# Designing a nanobody against an excisionase family protein

The target is an excisionase family DNA binding protein from Micrococcales, possibly a single domain of it.

Target sequence: MTQDAVEALLADQPDIMTPQEVADLLRVSHHTIARWRRDGRLRAFDMGRTVRIRKEDLRELLQAAYGQPPKGDDET

Starting nanobody, numbered sequentially along the chain: DVQLQASGGGSVQAGGSLRLSCVASQNLDDIILMGWYRQVPGSQRERVALILSYILEYAGSVEGRFTISRDNAKNSIYLQMNNLKPEDSAVYYCRAVDFGEYWGQGTQVTVSS

The predicted pose of the binder on its target:
């Protein structure tokens, strides 16, 4: 496990989040979240008429931003 | 294209202080992670401090001595380095991440005893 800041940020978040909840958590604009989704950098899915983001997909984005982990078996 | 300009390096004696600055070409509200890294010749670049949203993280060797901060009005992050030690000597680089990864040019910090 190599992403202490990422896990600290996500520790209290639900497994499924709205785009606005993600924007608030990351302290970026909702326009930034929309760009990441449009550009394929952050996966999202429809739940009825609303869009949702899985915490695991957010974790992957944040881990990439944090930096390359050391080589090992604990990649996520 | 994000450009980062790092400055504030220099030579000080042990126990001294320096403040590094990094100015970004784009609004910091669009950047999820910024930080400072350092490298001595022959070694891997190591993380010194970072900001991820509201989370601040420091390398254990600098905790209590260094403080990272940001000023969104000036599109800048800073590294306040107090009680400097010779082992803090390195080239310091700032890093920012939005869609891509961007690095500033290094700024040399030299601490003599």
């Amino acid at each position: 496990m190599t992403q202490d800041a990422v896990e600290a940020l996500l520790a209290d978040q639900p497994d499924i989040m709205t785009p606005q909840e993600v924007a608030d958590l990351l302290r970026v604009s909702h326009h930034t979240i929309a760009r990441w989704r449009r550009d394929g950098r952050l996966r999202a899915f429809d739940m009825g008429r609303t869009v949702r983001i899985r915490k695991e997909d957010l974790r992957e984005l944040l881990q990439a931003a944090y930096g390359q982990p050391p080589k090992g078996d604990d990649e996520t | 294209d994000v450009q980062l300009q790092a400055s504030g390096g220099g030579s000080v004696q042990a126990g001294g202080s320096l403040r590094l600055s990094c100015v970004a070409s784009q609004n910091l509200d669009d950047i999820i992670l910024m930080g400072w890294y350092r490298q001595v010749p022959g070694s891997q670049r190591e993380r010194v401090a970072l900001i991820l949203s509201y989370i601040l993280e420091y390398a254990g060797s600098v905790e209590g001595r260094f403080t990272i901060s940001r000023d969104n009005a000036k599109n800048s992050i800073y590294l306040q380095m107090n009680n400097l030690k010779p082992e803090d000597s390195a080239v310091y680089y700032c890093r920012a991440v939005d869609f891509g990864e961007y690095w500033g040019q290094g700024t040399q910090v030299t601490v003599s005893s």

Every structure and every shift in binding described here comes from computation, not measurement.

## Step 1: L33F and D98T

What do the binder changes L33F in CDR1 and D98T in CDR3 mean for target engagement?

Prediction: Probably no change, so the starting design remains the running best. L33 rests against target Y66, and the larger phenylalanine also reaches target L62, but binder I32 loses target A65 and binder E57 no longer packs against Y66. Position 98 only grazes the target either way. Gains and losses may cancel.

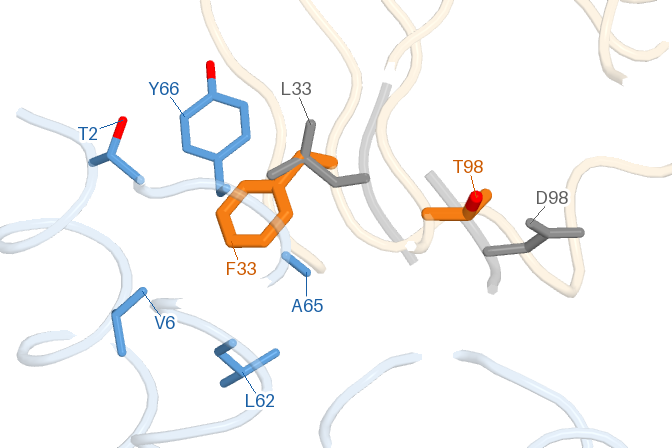
L33F and D98T near target L62, A65 and Y66, with old side chains gray, new ones orange and target residues blue. The close-ups each come from a single predicted structure, whose polar contacts are dashed; only those that persist from model to model count as bonds in the text.

## Step 2: I31L

What does I31L, in CDR1, do to affinity for the target?

Prediction: It leaves affinity about the same and is not kept. Both isomers merely brush target V28, so little seems to depend on their shape. Binder R47 loses its hold on target Y66 at no evident cost.

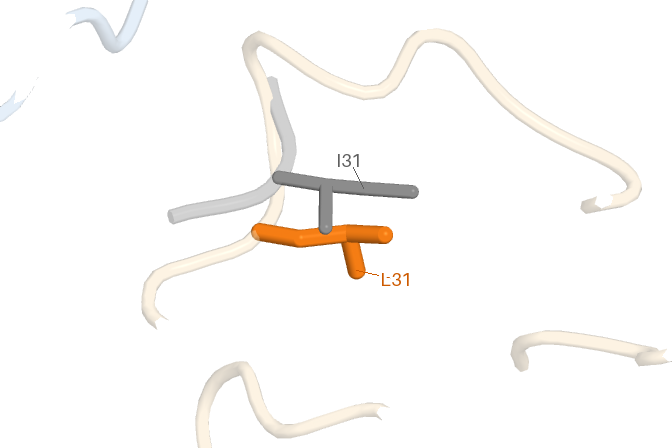
I31L, with no target residue close enough to be drawn.

## Step 3: L52G, S53N and F99H

Your verdict on L52G and S53N in CDR2, with F99H in CDR3?

Prediction: Strongly detrimental. In the running best, L52 nestles against target A5, V6 and L9, S53 hydrogen-bonds to the backbone of target L25, and F99 lies against target R35, W36 and R41. The variant cannot be placed reliably. Lost hydrophobic surface is a plausible cause, though no single change can be blamed.

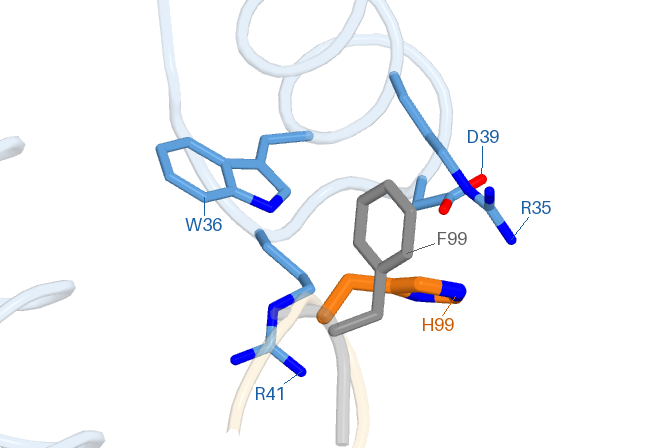
F99H beside target R35, W36, D39 and R41.

## Step 4: D30Y, E57Y and R95Y

Would you expect D30Y, E57Y and R95Y, one in each CDR, to help this binder engage the target?

Prediction: No, they should hinder it severely. D30 forms a salt bridge with target R35, E57 hydrogen-bonds to target Y66 and the A5 backbone, and R95 bonds to the backbone of target A65 and Y66. No dependable arrangement emerges with the tyrosines, whose bulky, neutral rings probably cannot reproduce those polar links.

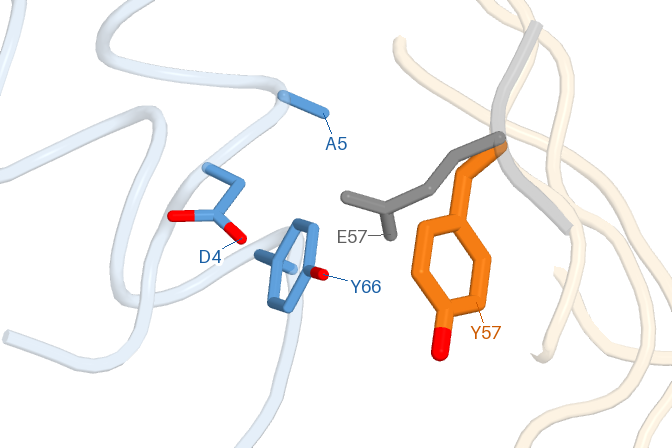
E57Y laid onto the earlier design's pose, near target D4, A5 and Y66.

## Step 5: Y54H and D98E

Up, down, or flat: binding after Y54H in CDR2 and D98E in CDR3?

Prediction: Flat, and neither is kept. Histidine preserves the tyrosine's contact with target R27 but gives up target L9, which suggests that this touch on L9 is dispensable. E98 stays peripheral, skimming target R35.

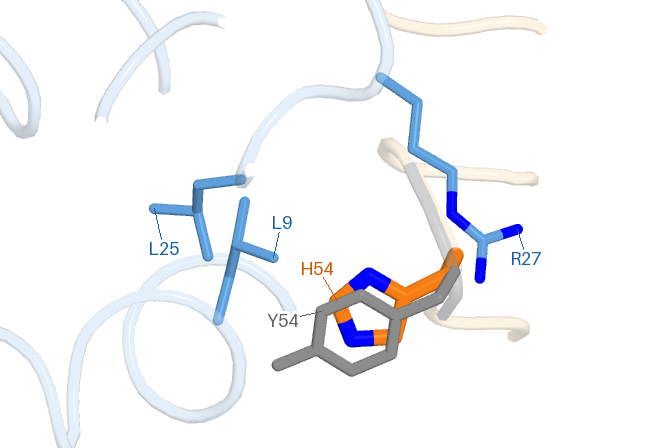
Y54H beside target L9, L25 and R27.

## Step 6: R95I and F99I

What consequence do you foresee from R95I and F99I, both in CDR3?

Prediction: Probably much weaker engagement, with no trustworthy model of the complex. Isoleucine's side chain cannot donate the hydrogen bonds that R95 gives the target backbone, and at 99 it offers target W36 no flat ring. Either loss could matter.

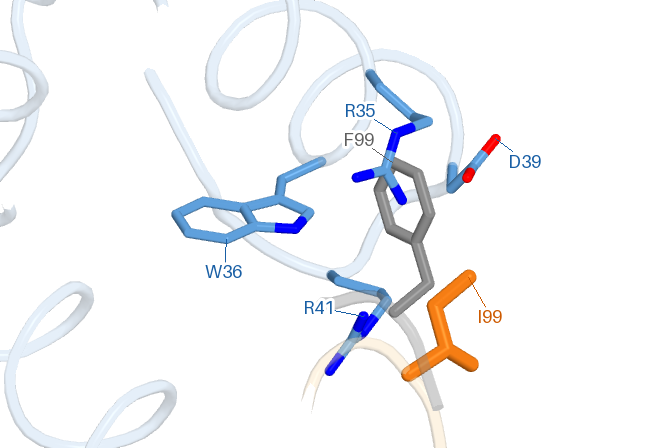
F99I near target R35, W36, D39 and R41.

## Step 7: I55F, R95S and F99L

Can you tell me what I55F in CDR2, with R95S and F99L in CDR3, does to affinity?

Prediction: It lowers affinity sharply, and the binding geometry becomes uncertain. I55 fits against target A5, A8 and L9, where phenylalanine may be too bulky. Serine is probably too short to replace R95's backbone bonds, and leucine removes the aromatic ring beside target W36.

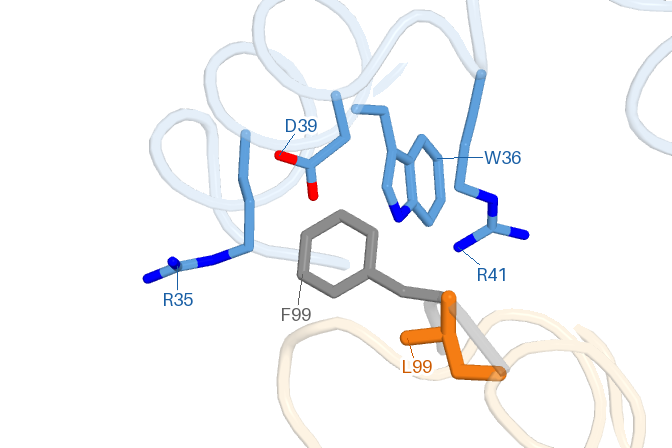
F99L with target R35, W36, D39 and R41.

## Step 8: D30N, I55V and F99V

What is the verdict on D30N, I55V and F99V, spread across the three CDRs?

Prediction: Beneficial, and this becomes the running best. N30 keeps the hydrogen bond to target T32 but loses the salt bridge to R35. V55 holds target A5 and L9 while releasing A8. V99 still meets target R35, W36 and R41, without the backbone hydrogen bond to R41.

Binder E57 no longer sits close to target D4, which may ease repulsion, but that also happens in steps 1 and 5 without benefit. The contacts do not explain this gain.

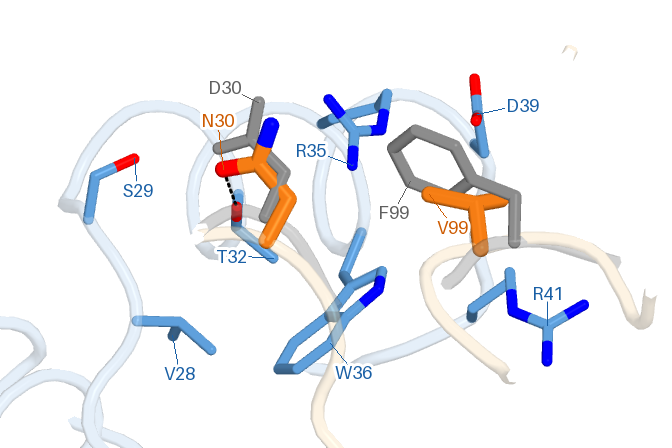
F99V and D30N near target T32, R35, W36 and R41.

## Step 9: S53G

Should S53G, in CDR2, help the binder engage its target?

Prediction: Yes, it should help, and it is carried forward. Serine contacts target L9 and L26 and bonds to the L25 backbone, whereas glycine hardly reaches them. Elsewhere, binder D29 gains a backbone-to-backbone hydrogen bond with target S29, and binder I32 reaches target L61. Removing the side chain may let the neighboring loop settle better, even though binder R70 now approaches the like-charged target R27.

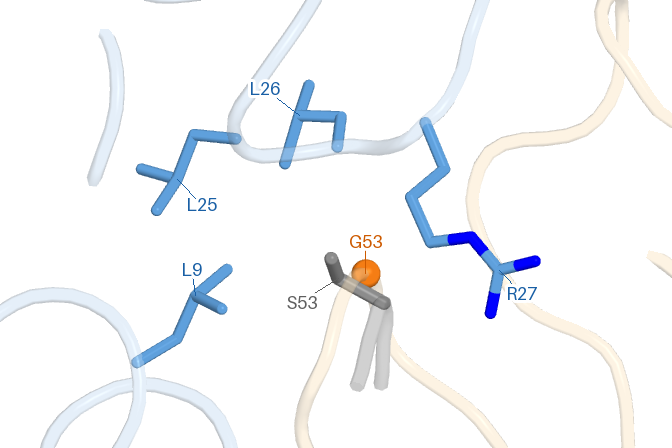
S53G beside target L9, L25, L26 and R27.

## Step 10: D29S

Does binding go up, go down or stay flat after D29S in CDR1?

Prediction: Flat, so D29 stays. Both residues lie against target V28 and use their backbone to hydrogen-bond with target S29 and T32. Bonds made by the main chain can survive a side-chain swap, which probably explains the tolerance.

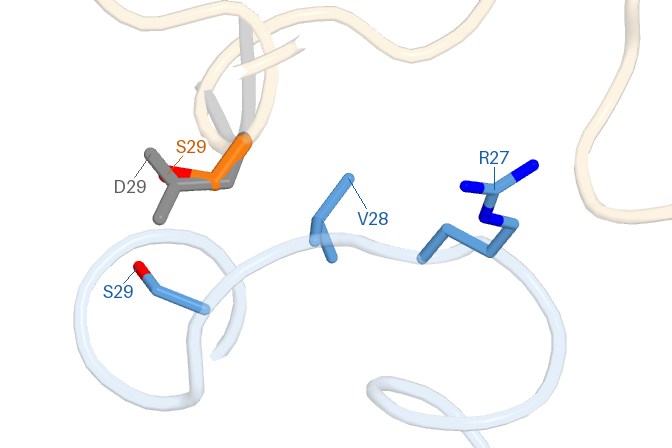
D29S near target R27, V28 and S29.

## Step 11: V99F and E101Q

How will engagement respond to V99F and E101Q in CDR3?

Prediction: It probably strengthens, giving a new running best. By now V99 touches only target R41, and the restored phenylalanine adds W36 and L61. E101 has no lasting contact, whereas Q101 hydrogen-bonds to the backbone of target P69. An amide can donate to a carbonyl as a carboxylate cannot. Both changes plausibly contribute, despite binder R47 and R95 losing bonds to the target backbone.

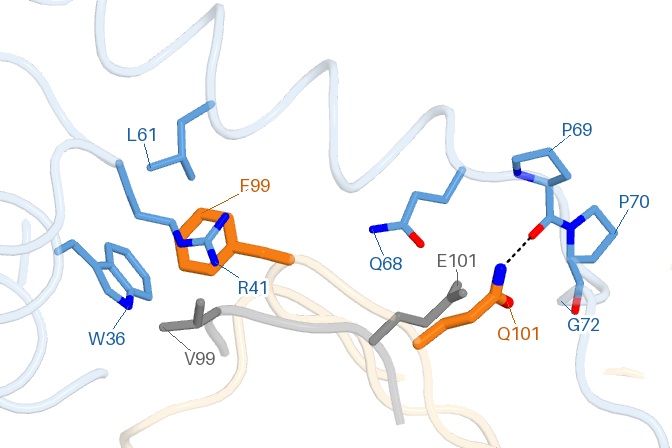
V99F and E101Q among target W36, R41, L61, Q68, P69 and P70.

## Step 12: L28E and G100T

What happens to affinity with L28E in CDR1 and G100T in CDR3?

Prediction: It falls steeply. L28 only grazes target R27, as G100 does target Q68, and neither replacement makes a stable contact. Yet binder I32 loses target L61, and binder L33 loses target A65. The original residues may support loop shape, since leucine can pack inward and glycine permits bends that threonine resists.

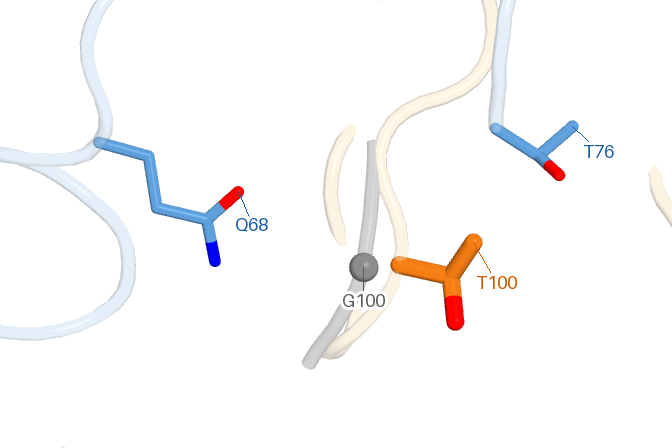
G100T with target Q68 and T76.

## Step 13: L28N and R95F

How would you judge L28N in CDR1 together with R95F in CDR3?

Prediction: Highly detrimental. R95, which now bonds to the backbone of target Q68, gives way to a ring with no steady partner, and N28 finds none either. The binder shifts, taking its I32 away from target L61 and A65. Arginine may anchor the orientation, although the change at 28 could share the blame.

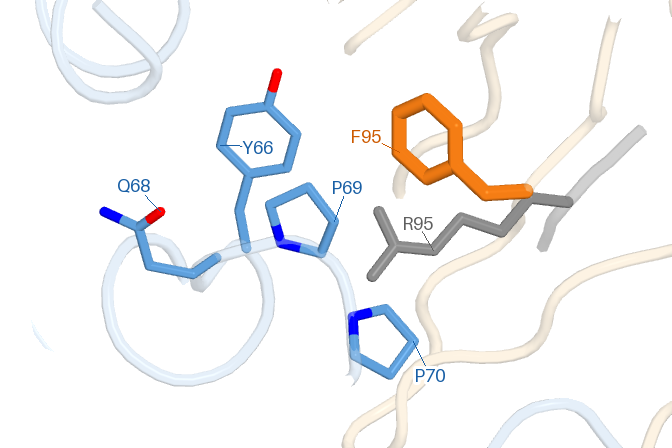
R95F near target Y66, Q68, P69 and P70.

## Step 14: N30R and I31L

Would you expect N30R and I31L, both in CDR1, to aid engagement?

Prediction: Yes, they should, and both join the running best. N30's hydrogen bonds to target T32 and R35 disappear, and R30 puts a positive charge near that same R35. L31, like isoleucine, only brushes target V28. I31L alone is neutral in step 2, which hints at a role for arginine, but the background differs and the contacts offer no explanation.

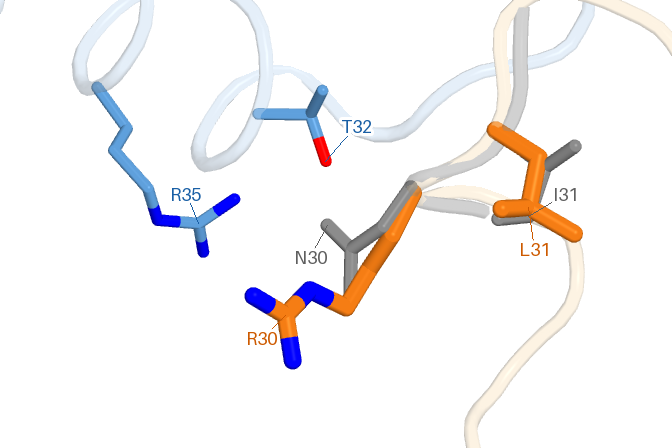
N30R and I31L beside target T32 and R35.

## Step 15: L33N, Y54F and V97L

Up, down, or flat: where do L33N, Y54F and V97L, one per CDR, take binding?

Prediction: Far down. N33 keeps target Y66 but loses A65, and F54 keeps target R27 but loses L25. The larger L97 touches target Y66 as well as A65, and the binder shifts. A polar residue on this hydrophobic patch, or crowding at 97, may be responsible. A new salt bridge from binder D98 to target R35 does not compensate.

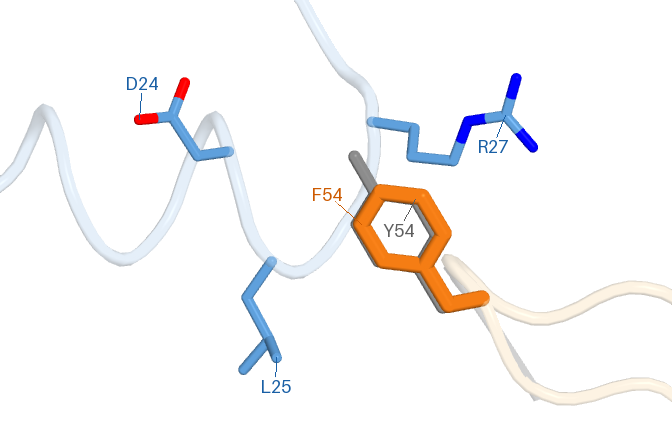
Y54F near target D24, L25 and R27.

## Step 16: L31V and E57M

What follows for engagement from L31V in CDR1 and E57M in CDR2?

Prediction: Probably a large weakening, with no credible placement on the target. L31 is marginal at the interface, so suspicion falls on E57M. Methionine has comparable length but cannot match glutamate's hydrogen bonds to target Y66 and the A5 backbone. An effect of valine on its loop remains possible.

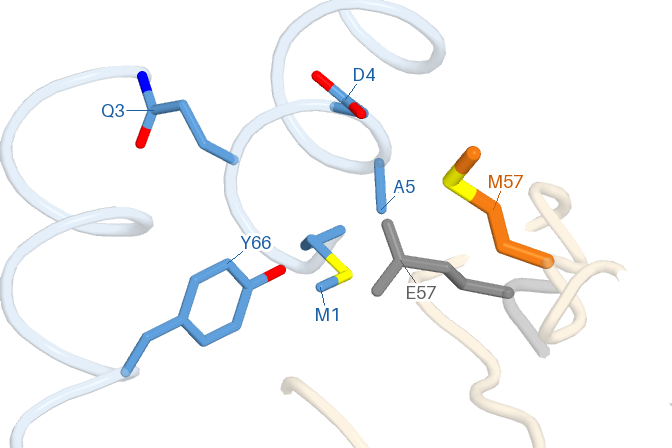
E57M with target M1, Q3, D4, A5 and Y66.

## Step 17: L33E

What does L33E, in CDR1, do to affinity?

Prediction: It lowers it. Glutamate retains contact with target Y66 and adds a hydrogen bond to it, but loses A65. The binder moves, separating its I32, Y37 and L50 from target L61, P70 and Y66, respectively. The new bond probably cannot repay the cost of putting a charge on a nonpolar surface.

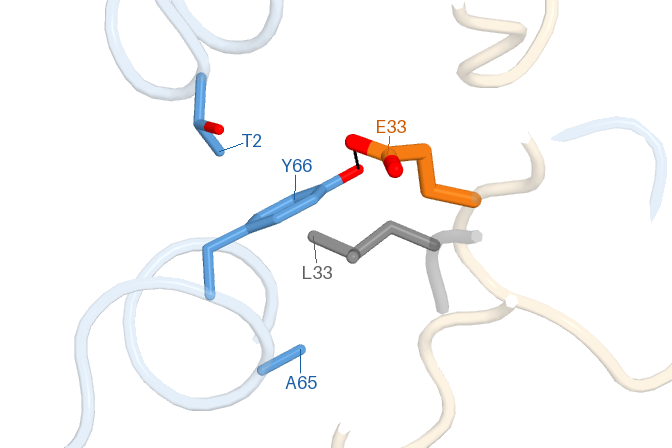
L33E beside target T2, A65 and Y66.

## Step 18: I32M and Q101Y

Your verdict on I32M in CDR1 with Q101Y in CDR3?

Prediction: Very detrimental. Q101 lies along target Q68, P70 and K71, hydrogen-bonding to Q68 and the P69 backbone. Tyrosine trades that network for a bond to the backbone of target A64. M32 keeps target W36 and L61 but exchanges A65 for L62. The lost glutamine network looks the likelier cause, though it is not tested alone.

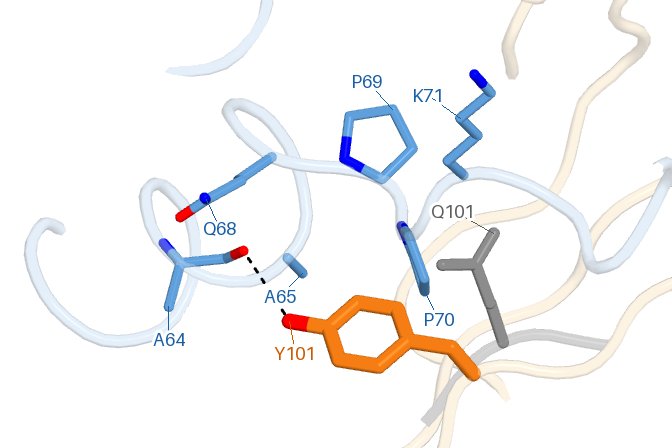
Q101Y among target A64, Q68, P69, P70 and K71.

## Step 19: L52F, Y54R and D98G

Do you expect L52F and Y54R in CDR2, with D98G in CDR3, to help?

Prediction: No, they should hinder engagement greatly. F52 adds target L62 and Y66 to leucine's contacts, while the backbones of R54 and G98 bond to target L25 and R41, respectively. However, binder I32, L33 and V55 lose target L61, A65 and A5. The larger ring may displace its neighbors, and R54 may sit uneasily against the positive target R27.

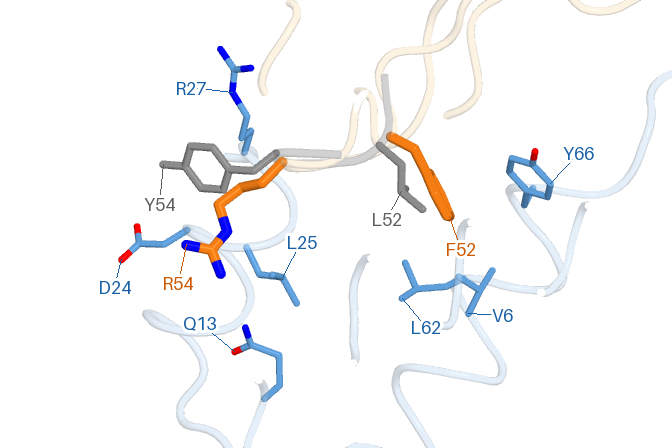
L52F and Y54R near target V6, L25, R27, L62 and Y66.

## What this target wants from a binder

The best design overall comes from step 14 and is predicted to bind far better than the start. It carries D30R, I31L, S53G, I55V and E101Q, with F99 restored.

Final sequence: DVQLQASGGGSVQAGGSLRLSCVASQNLDRLILMGWYRQVPGSQRERVALILGYVLEYAGSVEGRFTISRDNAKNSIYLQMNNLKPEDSAVYYCRAVDFGQYWGQGTQVTVSS

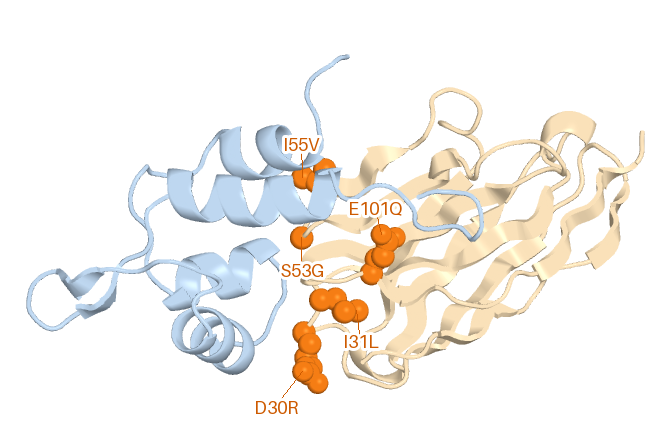
The final complex, with the target pale blue, the binder pale orange and side chains that differ from the start as orange spheres.

The predictions favor moderately sized hydrophobic side chains against the target's helices. Binder L52 and V55 cover the patch around target A5 and L9, while binder I32, L33, L50 and V97 cover target L61, A65 and Y66. Binder F99 suits target W36 and R41, though valine also appears there in an improved design.

Around this core, they favor polar side chains that reach the target backbone: an acceptor at binder E57, and donors at R95 and Q101. Every variant replacing E57 or R95 fares far worse, although always alongside other changes. Glycine at binder 53 is the only improvement isolated by a single change, while positions 29 and 98 tolerate some substitution.

The predictions argue against a negative charge at binder 33 and, less certainly, against resizing L52 or disturbing L28 and G100. Added contacts do not guarantee better predicted binding, especially when they come at the expense of the packing around binder I32 and L33.